Side-chain swaps in a nanobody against a PqqD family protein

The target was a PqqD family protein from unclassified Euryarchaeota, possibly a single domain of it.

Target sequence: MENEIIPIRVEIEWRHLESGNVIIFQKKKLSRIEEKIANILNAPKKVKRELDEMNSKLWLLMDGSNTLLEIVNEMENTFTEQIIPANERVVKSIGNFVNLGLVRIVKSGIVPDRDIKSIE

Starting nanobody, numbered sequentially rather than by an antibody scheme: QVQLVESGGGLVQPRGSLRLSCAASGFTLSDYKVSWYRQAPGKEREMVSTISVGGDFTNYSDSVKGRFTISRDNAKNTVYLHMNSLKPEDTAVYYCNARRLYKSPWGQGTQVTVSS

Backbone model:
């Protein structure tokens, strides 16, 4: 089996806006004290992250059905000169999503059971 | 258990139309990207059309663009390929493939023959 990399977004609240952009609702990492203060003030415990056009397309593509290579190719086909060099910019953007805890990387031959939904 | 079944192939005159179906059993097709491929005798299997998980993105090879339409009906657990303006060079066995993570079931194929 060839090694293939599949970036996949985590299960999290997000919406596809009529503008075509994606907005993600992510819980804030609050300390115990900060959480109590937020409760008292009725302050929001989630951050809204509206993605730009390119990152919105990227987010939609990371649905578990595309390899990294396929994602890069589709992004390059869609945005052409705006995303040159496509490989480096897409990989950087995916890395940012991983650092934020929004995307996971699945590799061929290392597939956790809970990431497989085709047999239930 | 997990099965894709293509249907709707047959013999058709040039400039005719056919609708191919790819029906899934044993799993939920809406979670999968679905692609149609075709293979003519002595040729390599080639991609024809693809529809994304949410249906937001469709893609077509240049040879079929404008003539073929891919669609999905999640309520029927089925993907369709509407083929219009058929040409003799469209003659092939058509296969559907679904993909999610490393699961990539294939159908057995349905023959489409366009005769003069």
């Amino acid at each position: 089996m060839e090694n293939e990399i599949i970036p996949i977004r985590v299960e999290i609240e997000w919406r596809h806006l009529e503008s075509g952009n994606v907005i993600i609702f992510q819980k804030k990492k609050l300390s115990r004290i900060e959480e109590k203060i937020a409760n008292i003030l009725n302050a929001p415990k989630k951050v809204k992250r509206e993605l730009d056009e390119m990152n919105s397309k990227l987010w939609l593509l990371m649905d578990g059905s595309n390899t990294l290579l396929e994602i890069v190719n589709e992004m390059e086909n869609t945005f052409t000169e705006q995303i040159i060099p496509a490989n480096e910019r897409v990989v950087k953007s995916i890395g940012n999503f991983v650092n934020l805890g929004l995307v996971r990387i699945v590799k061929s031959g290392i597939v956790p059971d809970r990431d497989i939904k085709s047999i239930e | 258990q997990v099965q894709l079944v293509e249907s709707g192939g047959g013999l058709v005159q040039p400039r005719g139309s056919l609708r191919l179906s790819c029906a899934a059993s044993g799993f939920t097709l809406s979670d999968y990207k679905v692609s149609w491929y075709r293979q003519a005798p002595g040729k390599e299997r080639e991609m024809v059309s693809t529809i994304s998980v949410g249906g937001d993105f469709t893609n077509y090879s240049d040879s079929v663009k404008g003539r073929f339409t891919i669609s999905r009906d999640n309520a029927k657990n089925t993907v369709y390929l509407h083929m219009n303006s058929l040409k003799p060079e469209d003659t092939a066995v058509y296969y559907c493939n679904a993909r999610r993570l490393y699961k990539s079931p294939w159908g057995q194929g349905t023959q489409v023959t366009v005769s003069s």

All structures and effects on binding were computed, and are presumably reasonable estimates rather than measurements.

1. In the prediction, swapping Asp56 to Glu in CDR2 rendered the binder stickier toward the target. Asp56 had only grazed target His16, whereas Glu56 rested against both His16 and Leu60, and the binder's pose shifted. Since the charge was unchanged, the benefit probably came from the reach of the extra methylene group. This design became the template, the running best on which the next step was made.

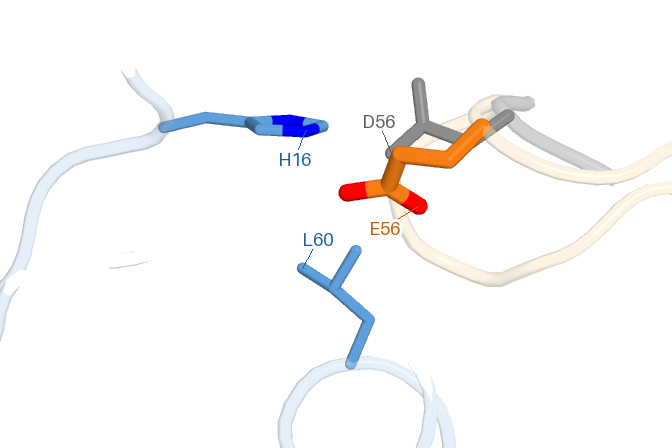
Asp56 to Glu beside target His16 and Leu60, with the old side chain in gray, the new one in orange and target residues in blue. Throughout, dashed lines are the polar contacts of just the one model drawn; the text follows the consensus of the predictions, so the two can differ.

2. The call for Asp31 to Arg in CDR1 was that predicted binding stayed about flat. Asp31 had no stable partner, and the arginine merely brushed target Glu11, Ile119 and Glu120. A positive charge should suit these acidic neighbours, but such glancing contact apparently added little. The template kept Asp31.

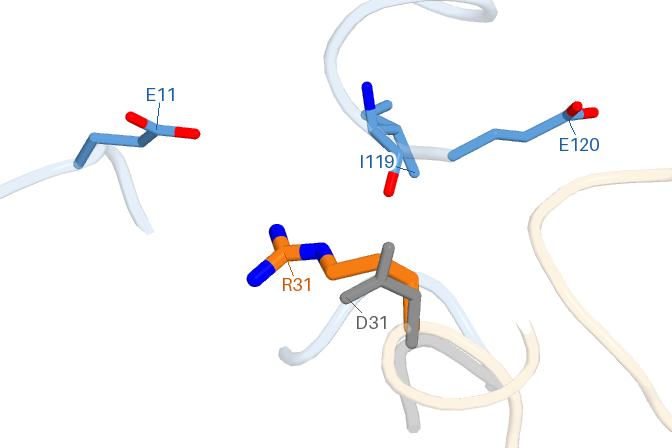
Asp31 to Arg, with target Glu11, Ile119 and Glu120.

3. Arg100 to Ile in CDR3 was likely a severe setback for predicted binding. Arg100 had hydrogen-bonded to the backbone of target Asp63, and the variant could not be placed reliably on the target. Isoleucine, shorter and branched near the backbone, has no side-chain donor and may also have fitted the site poorly. The swap was discarded.

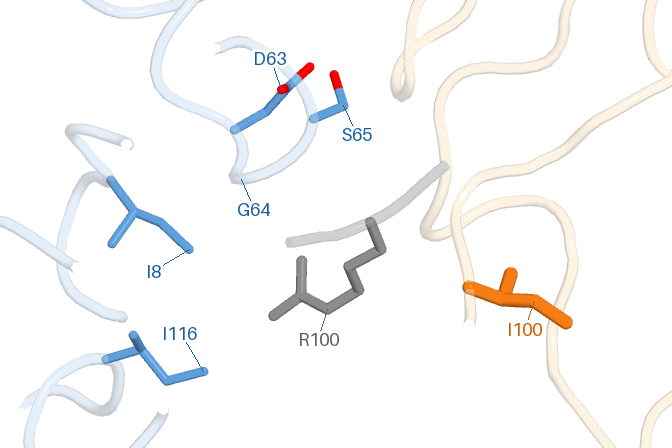
Arg100 to Ile, overlaid on the template's pose, with target Ile8, Asp63 and Gly64.

4. Together, Phe57 to Leu and Asn59 to Arg in CDR2 and Tyr102 to Phe in CDR3 left the modelled binder about as sticky as the template. Leu57 covered the same target residues as phenylalanine had, Lys57, Leu60 and Leu61, while binder position 59, previously unengaged, gained a salt bridge to target Glu74. Phe102 stayed against target Ile6, Lys107 and Ser108 but, lacking a hydroxyl, lost the hydrogen bonds to the backbone of Glu4, Lys107 and Ser108. Elsewhere, binder Arg99 gained contact with target Ser65, and binder Arg100 lost its bond to target Asp63. Gains and losses may have cancelled, and the template stood.

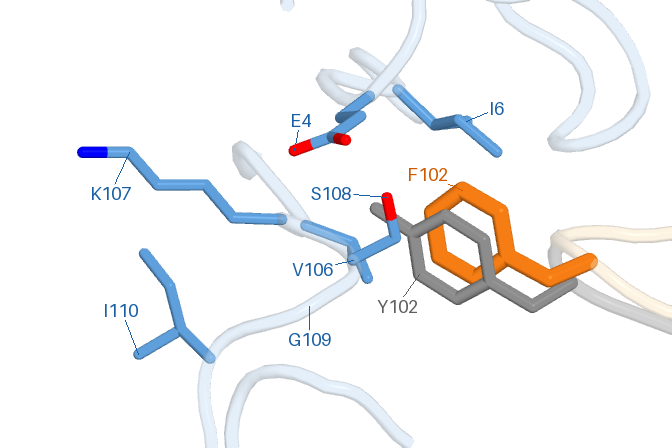
Tyr102 to Phe, with target Glu4, Ile6, Lys107 and Ser108.

5. For the CDR3 swaps Arg99 to Gln, Leu101 to Asn and Tyr102 to Gly, predicted binding was sharply down. In the template, Arg99 paired with target Glu70, Leu101 lay against target Ile6, Gly64 and Val106, and Tyr102 both packed against the target and hydrogen-bonded to its backbone. No credible complex emerged for the variant. Removing a charge and two bulky side chains plausibly stripped the loop of its grip, although no single swap could be blamed. None was kept.

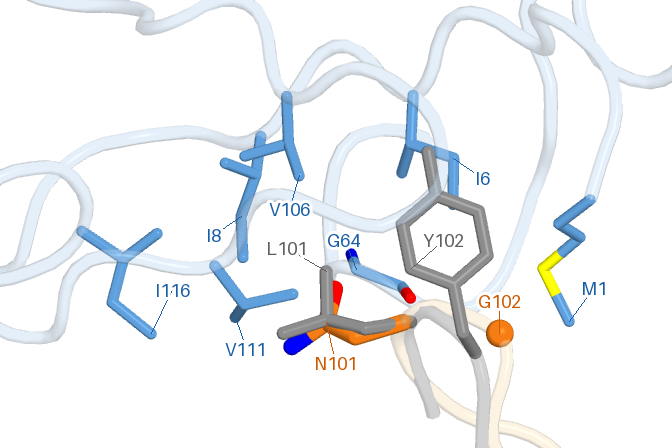
Leu101 to Asn and Tyr102 to Gly, overlaid on the template's pose, with target Ile6, Gly64, Val106 and Val111.

6. Combining Lys33 to Arg in CDR1, Asn59 to Leu in CDR2 and Arg99 to Ile in CDR3 was predicted to be a major setback. Lys33 had hydrogen-bonded to target Asn66 and the Ser65 backbone, and Arg99 had formed a salt bridge with target Glu70, while Asn59 had no steady contact. The variant's pose was uncertain. Isoleucine could not preserve the salt bridge, and arginine's broader tip may not have fitted the lysine's site, but these effects were not separated. The template was retained.

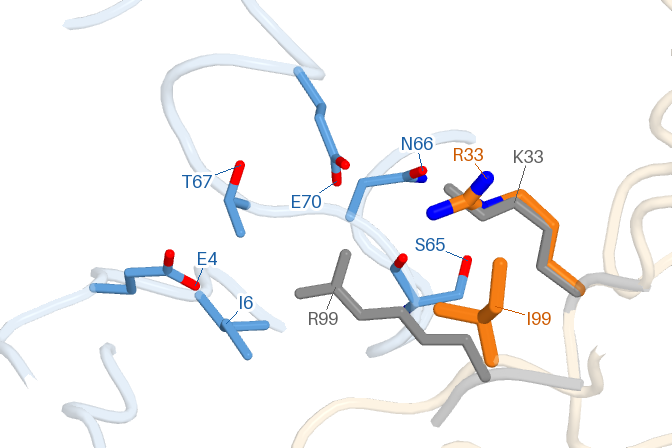
Lys33 to Arg and Arg99 to Ile, overlaid on the template's pose, with target Ser65, Asn66 and Glu70.

7. As modelled, Phe57 to Leu in CDR2, with Arg100 to Tyr and Lys103 to Tyr in CDR3, made the binder stickier. Leu57 preserved the contacts with target Lys57, Leu60 and Leu61. Tyr100 exchanged arginine's bond to the target Asp63 backbone for packing against Ile8 and Gly64, and Tyr103 reached target Ile116 and Ile119, whereas lysine had found no lasting partner. Aromatic rings suit such nonpolar surfaces, so the tyrosines were plausible contributors, though neither was tested alone here. All three swaps entered the template.

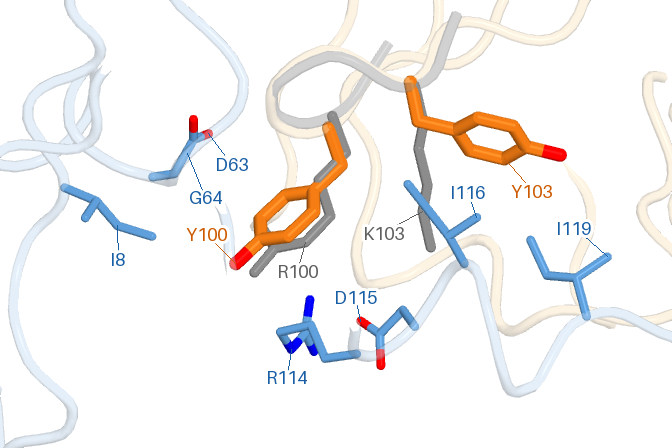
Arg100 to Tyr and Lys103 to Tyr, with target Ile8, Gly64, Ile116 and Ile119.

8. The call for Tyr100 to Phe in CDR3 was that computed binding went down. Both rings lay against target Ile8 and Gly64, so the contacts did not explain the difference. The hydroxyl appeared to matter, perhaps by suiting a partly polar environment, and Tyr100 stayed.

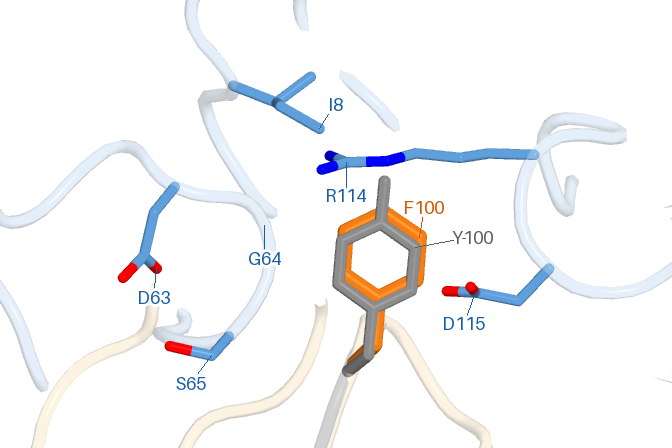
Tyr100 to Phe, with target Ile8, Asp63 and Gly64.

9. Glu56 to Thr in CDR2 was likely a large setback for modelled affinity. Glutamate had extended to target His16 and Leu60, whereas the threonine variant had no dependable pose. Threonine is uncharged and, like the original aspartate, shorter, which suggested a need for reach and possibly for charge as well. Glu56 was retained.

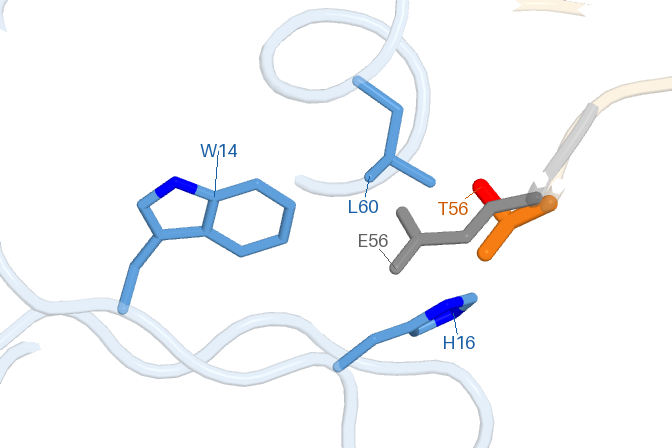
Glu56 to Thr, overlaid on the template's pose, with target Trp14, His16 and Leu60.

10. Val53 to Ala in CDR2 rendered the binder stickier in the prediction. Valine had pressed against target Asp63, which alanine scarcely reached, and binder Arg99 gained contact with target Ser65. Trimming a nonpolar group beside a carboxylate may have relieved crowding or left the charge better hydrated. Ala53 was carried into the template.

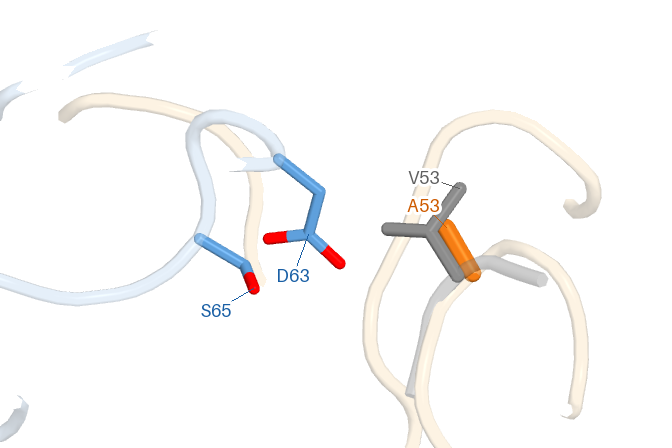
Val53 to Ala, with target Asp63 and Ser65.

11. For the CDR1 swaps Phe27 to Trp, Asp31 to Arg and Tyr32 to Phe, predicted binding was up. Phe27 had only skimmed target Ser118, but the larger Trp27 lay against target Ile116. Binder positions 31 and 32 had been unengaged; now Arg31 formed a salt bridge with target Glu11 and touched Ile119 and Glu120, while Phe32 met target Ile116 and Ile119. Binder Val2 moved from target Ile119 to Ile116 and Lys117, binder Tyr100 gained target Ile119, and binder Leu101 lost its packing against target Gly64. Arg31 alone had made little difference in step 2, so any benefit from it probably depended on its surroundings, including this aromatic cluster around the target's C-terminal isoleucines. All three swaps joined the template.

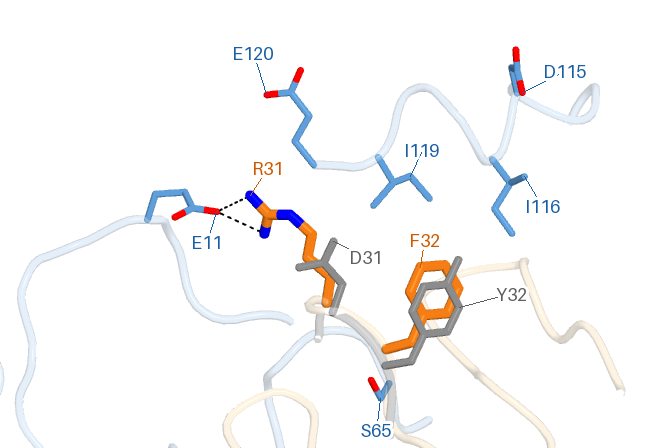
Asp31 to Arg and Tyr32 to Phe, with target Glu11, Ile116, Ile119 and Glu120.

12. Arg31 to Leu in CDR1, with Arg99 to Ser and Tyr103 to Lys in CDR3, was computed to be a serious setback. The arginines had paired with target Glu11 and Glu70, respectively, and Tyr103 had covered target Ile116 and Ile119 while hydrogen-bonding to the Arg114 backbone. The variant found no convincing placement, possibly because charge pairing and aromatic packing were removed together. The template was unchanged.

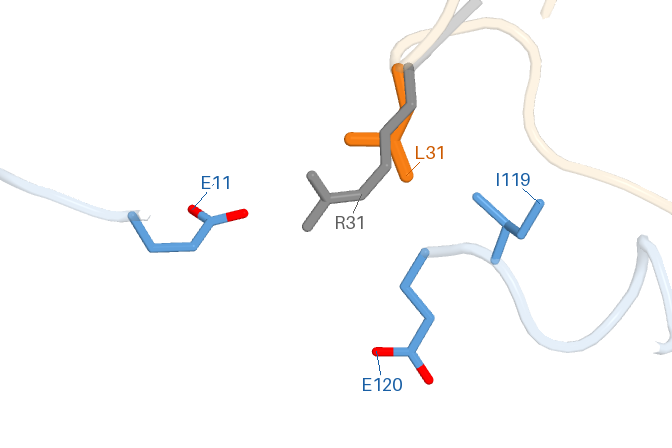
Arg31 to Leu, overlaid on the template's pose, with target Glu11, Ile119 and Glu120.

13. On its own, Tyr103 to Ala in CDR3 left the modelled binder far less sticky. No reliable pose remained, and a methyl group could hardly replace the ring on target Ile116 and Ile119 or the hydrogen bond to target Arg114. Early templates had managed with lysine here, so the interface had apparently come to depend on the tyrosine, which was kept.

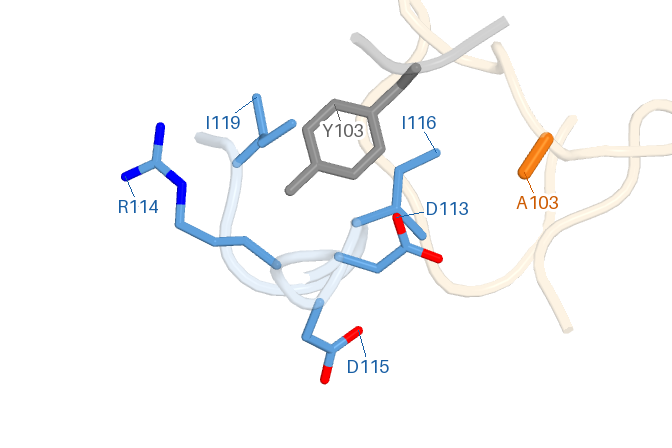
Tyr103 to Ala, overlaid on the template's pose, with target Arg114, Ile116 and Ile119.

14. The call for Phe32 to Leu in CDR1, with Glu56 to Asp and Asn59 to Ser in CDR2, was a steep fall in predicted binding. In the template, Phe32 contacted target Ile116 and Ile119, Glu56 contacted target His16 and Leu60, and Asn59 by now hydrogen-bonded to target Glu74. Each swap preserved broad chemical character but reduced size, so the side chains may have fallen short of their partners. The variant's pose was too uncertain to confirm this, and none was adopted.

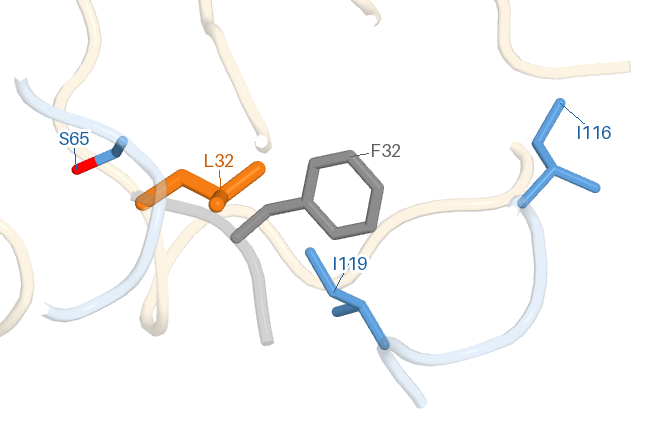
Phe32 to Leu, with target Ser65, Ile116 and Ile119.

15. Lys33 to Asp in CDR1 was likely a severe setback for computed binding. Lysine had lain along target Ser65, bonded to it through the backbone, and hydrogen-bonded to target Asn66. The variant yielded no trustworthy complex. Aspartate is much shorter, and its charge may also have been repelled by target Asp63 and Glu70. Lys33 remained.

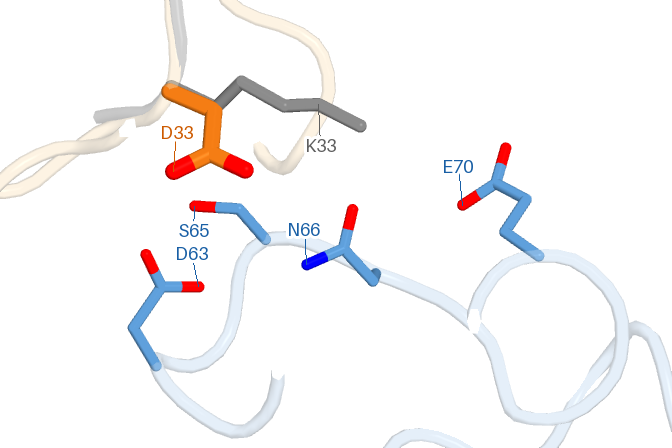
Lys33 to Asp, overlaid on the template's pose, with target Asp63, Ser65, Asn66 and Glu70.

16. In the prediction, Phe32 to Ile in CDR1, with Ser52 to Thr and Leu57 to Val in CDR2, made the binder much less sticky. Phe32 had rested on target Ile116 and Ile119, Ser52 had just reached target Asp63, and Leu57 had covered the target helix at Lys57, Leu60 and Leu61. All three replacements branch at the beta carbon, which may have crowded the backbone while shortening the reach of positions 32 and 57. With no well-defined pose, the cause stayed unresolved, and the swaps were dropped.

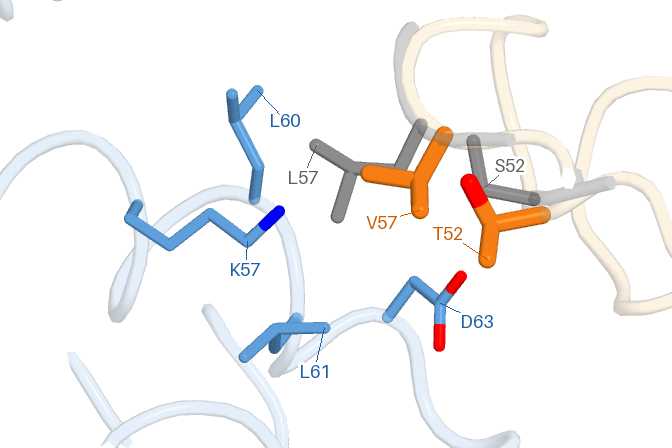
Leu57 to Val and Ser52 to Thr, with target Lys57, Leu60, Leu61 and Asp63.

17. For Lys33 to Ser in CDR1, expected binding was far down. Whereas lysine had engaged target Ser65 and Asn66, the serine variant could not be positioned with confidence. Because serine is neutral, repulsion alone could not explain both this result and step 15; the loss of lysine's length, positive charge or both was the likelier common cause. The template kept Lys33.

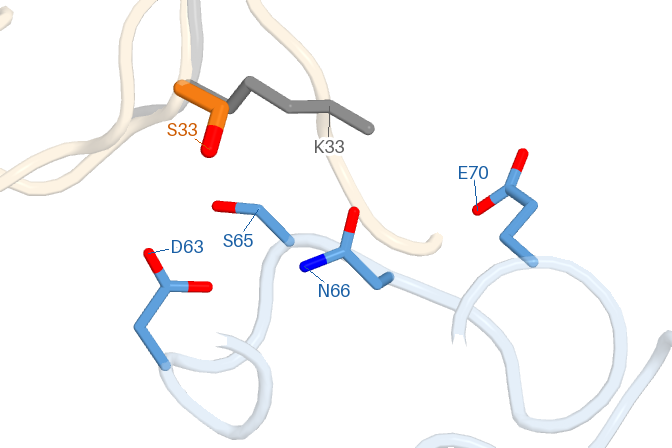
Lys33 to Ser, overlaid on the template's pose, with target Ser65, Asn66 and Glu70.

18. Tyr100 to Ser in CDR3 was predicted to be a major setback. Tyrosine had spanned target Ile8, Gly64 and Ile119, and without it no clear binding mode emerged. A hydroxyl on a short side chain seemed unable to substitute for one carried on a ring, and the swap was rejected.

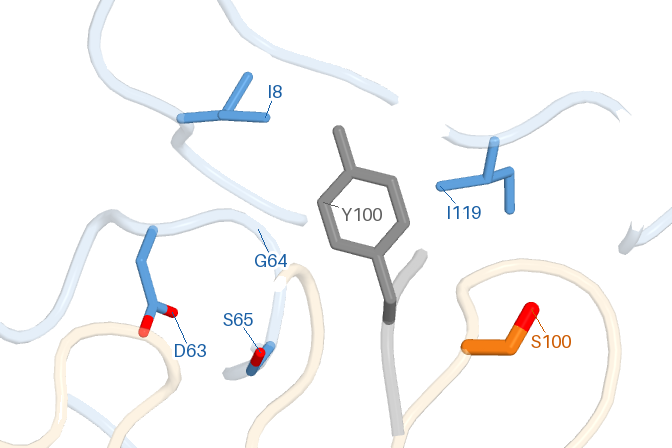
Tyr100 to Ser, overlaid on the template's pose, with target Ile8, Gly64 and Ile119.

19. As computed, Tyr100 to Ala in CDR3 rendered the binder far less sticky. Alanine offered little surface to target Ile8, Gly64 and Ile119, and the pose was again indeterminate. Across the different templates, arginine, phenylalanine and tyrosine had supported a complex, while isoleucine, serine and alanine had not, suggesting that the site needed a long side chain with a flat group. Tyr100 was retained.

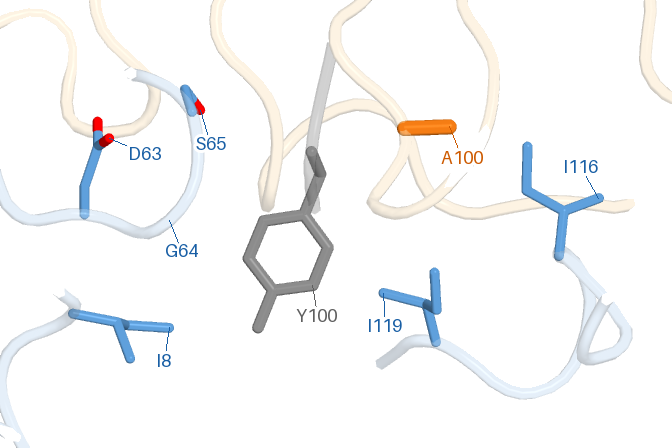
Tyr100 to Ala, overlaid on the template's pose, with target Ile8, Gly64, Ile116 and Ile119.

The best design overall was the template from step 11, which carried Phe27 to Trp, Asp31 to Arg, Tyr32 to Phe, Val53 to Ala, Asp56 to Glu, Phe57 to Leu, Arg100 to Tyr and Lys103 to Tyr. Its predicted binding was far better than that of the starting nanobody, and its interface was modelled with moderate confidence.

Final sequence: QVQLVESGGGLVQPRGSLRLSCAASGWTLSRFKVSWYRQAPGKEREMVSTISAGGELTNYSDSVKGRFTISRDNAKNTVYLHMNSLKPEDTAVYYCNARYLYYSPWGQGTQVTVSS

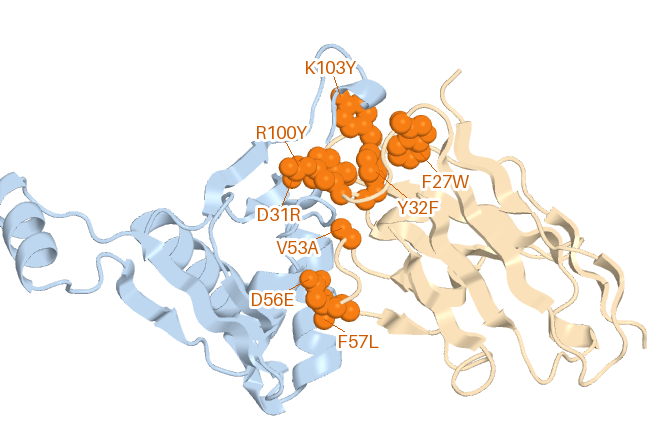
The whole final complex, with the target in pale blue, the binder in pale orange and the side chains that differ from the start as orange spheres.

Taken together, the predictions favored a binder that placed aromatic rings against the target's isoleucines. The evidence was clearest for Tyr100, on target Ile8, Gly64 and Ile119, and for Tyr103, on target Ile116 and Ile119. Binder Trp27 and Phe32 extended that cluster, though their benefit was seen only jointly with Arg31. Binder Leu101 and Tyr102 lay along target Val106 to Ser108, with Leu101 also joined backbone to backbone with target Gly64.

On the polar surface, the predictions favored long, positive side chains: Lys33 at target Ser65 and Asn66 and, on evidence from combined swaps, Arg99 at target Glu70 and Arg31 at target Glu11. In CDR2 they preferred a small residue at position 53 and glutamate at 56, and accepted leucine or phenylalanine at 57 against the target helix. They disfavored shortening binder positions 33, 56, 100 or 103, removing the Tyr100 hydroxyl, and every tested combination that replaced Arg99 or took the ring from position 32.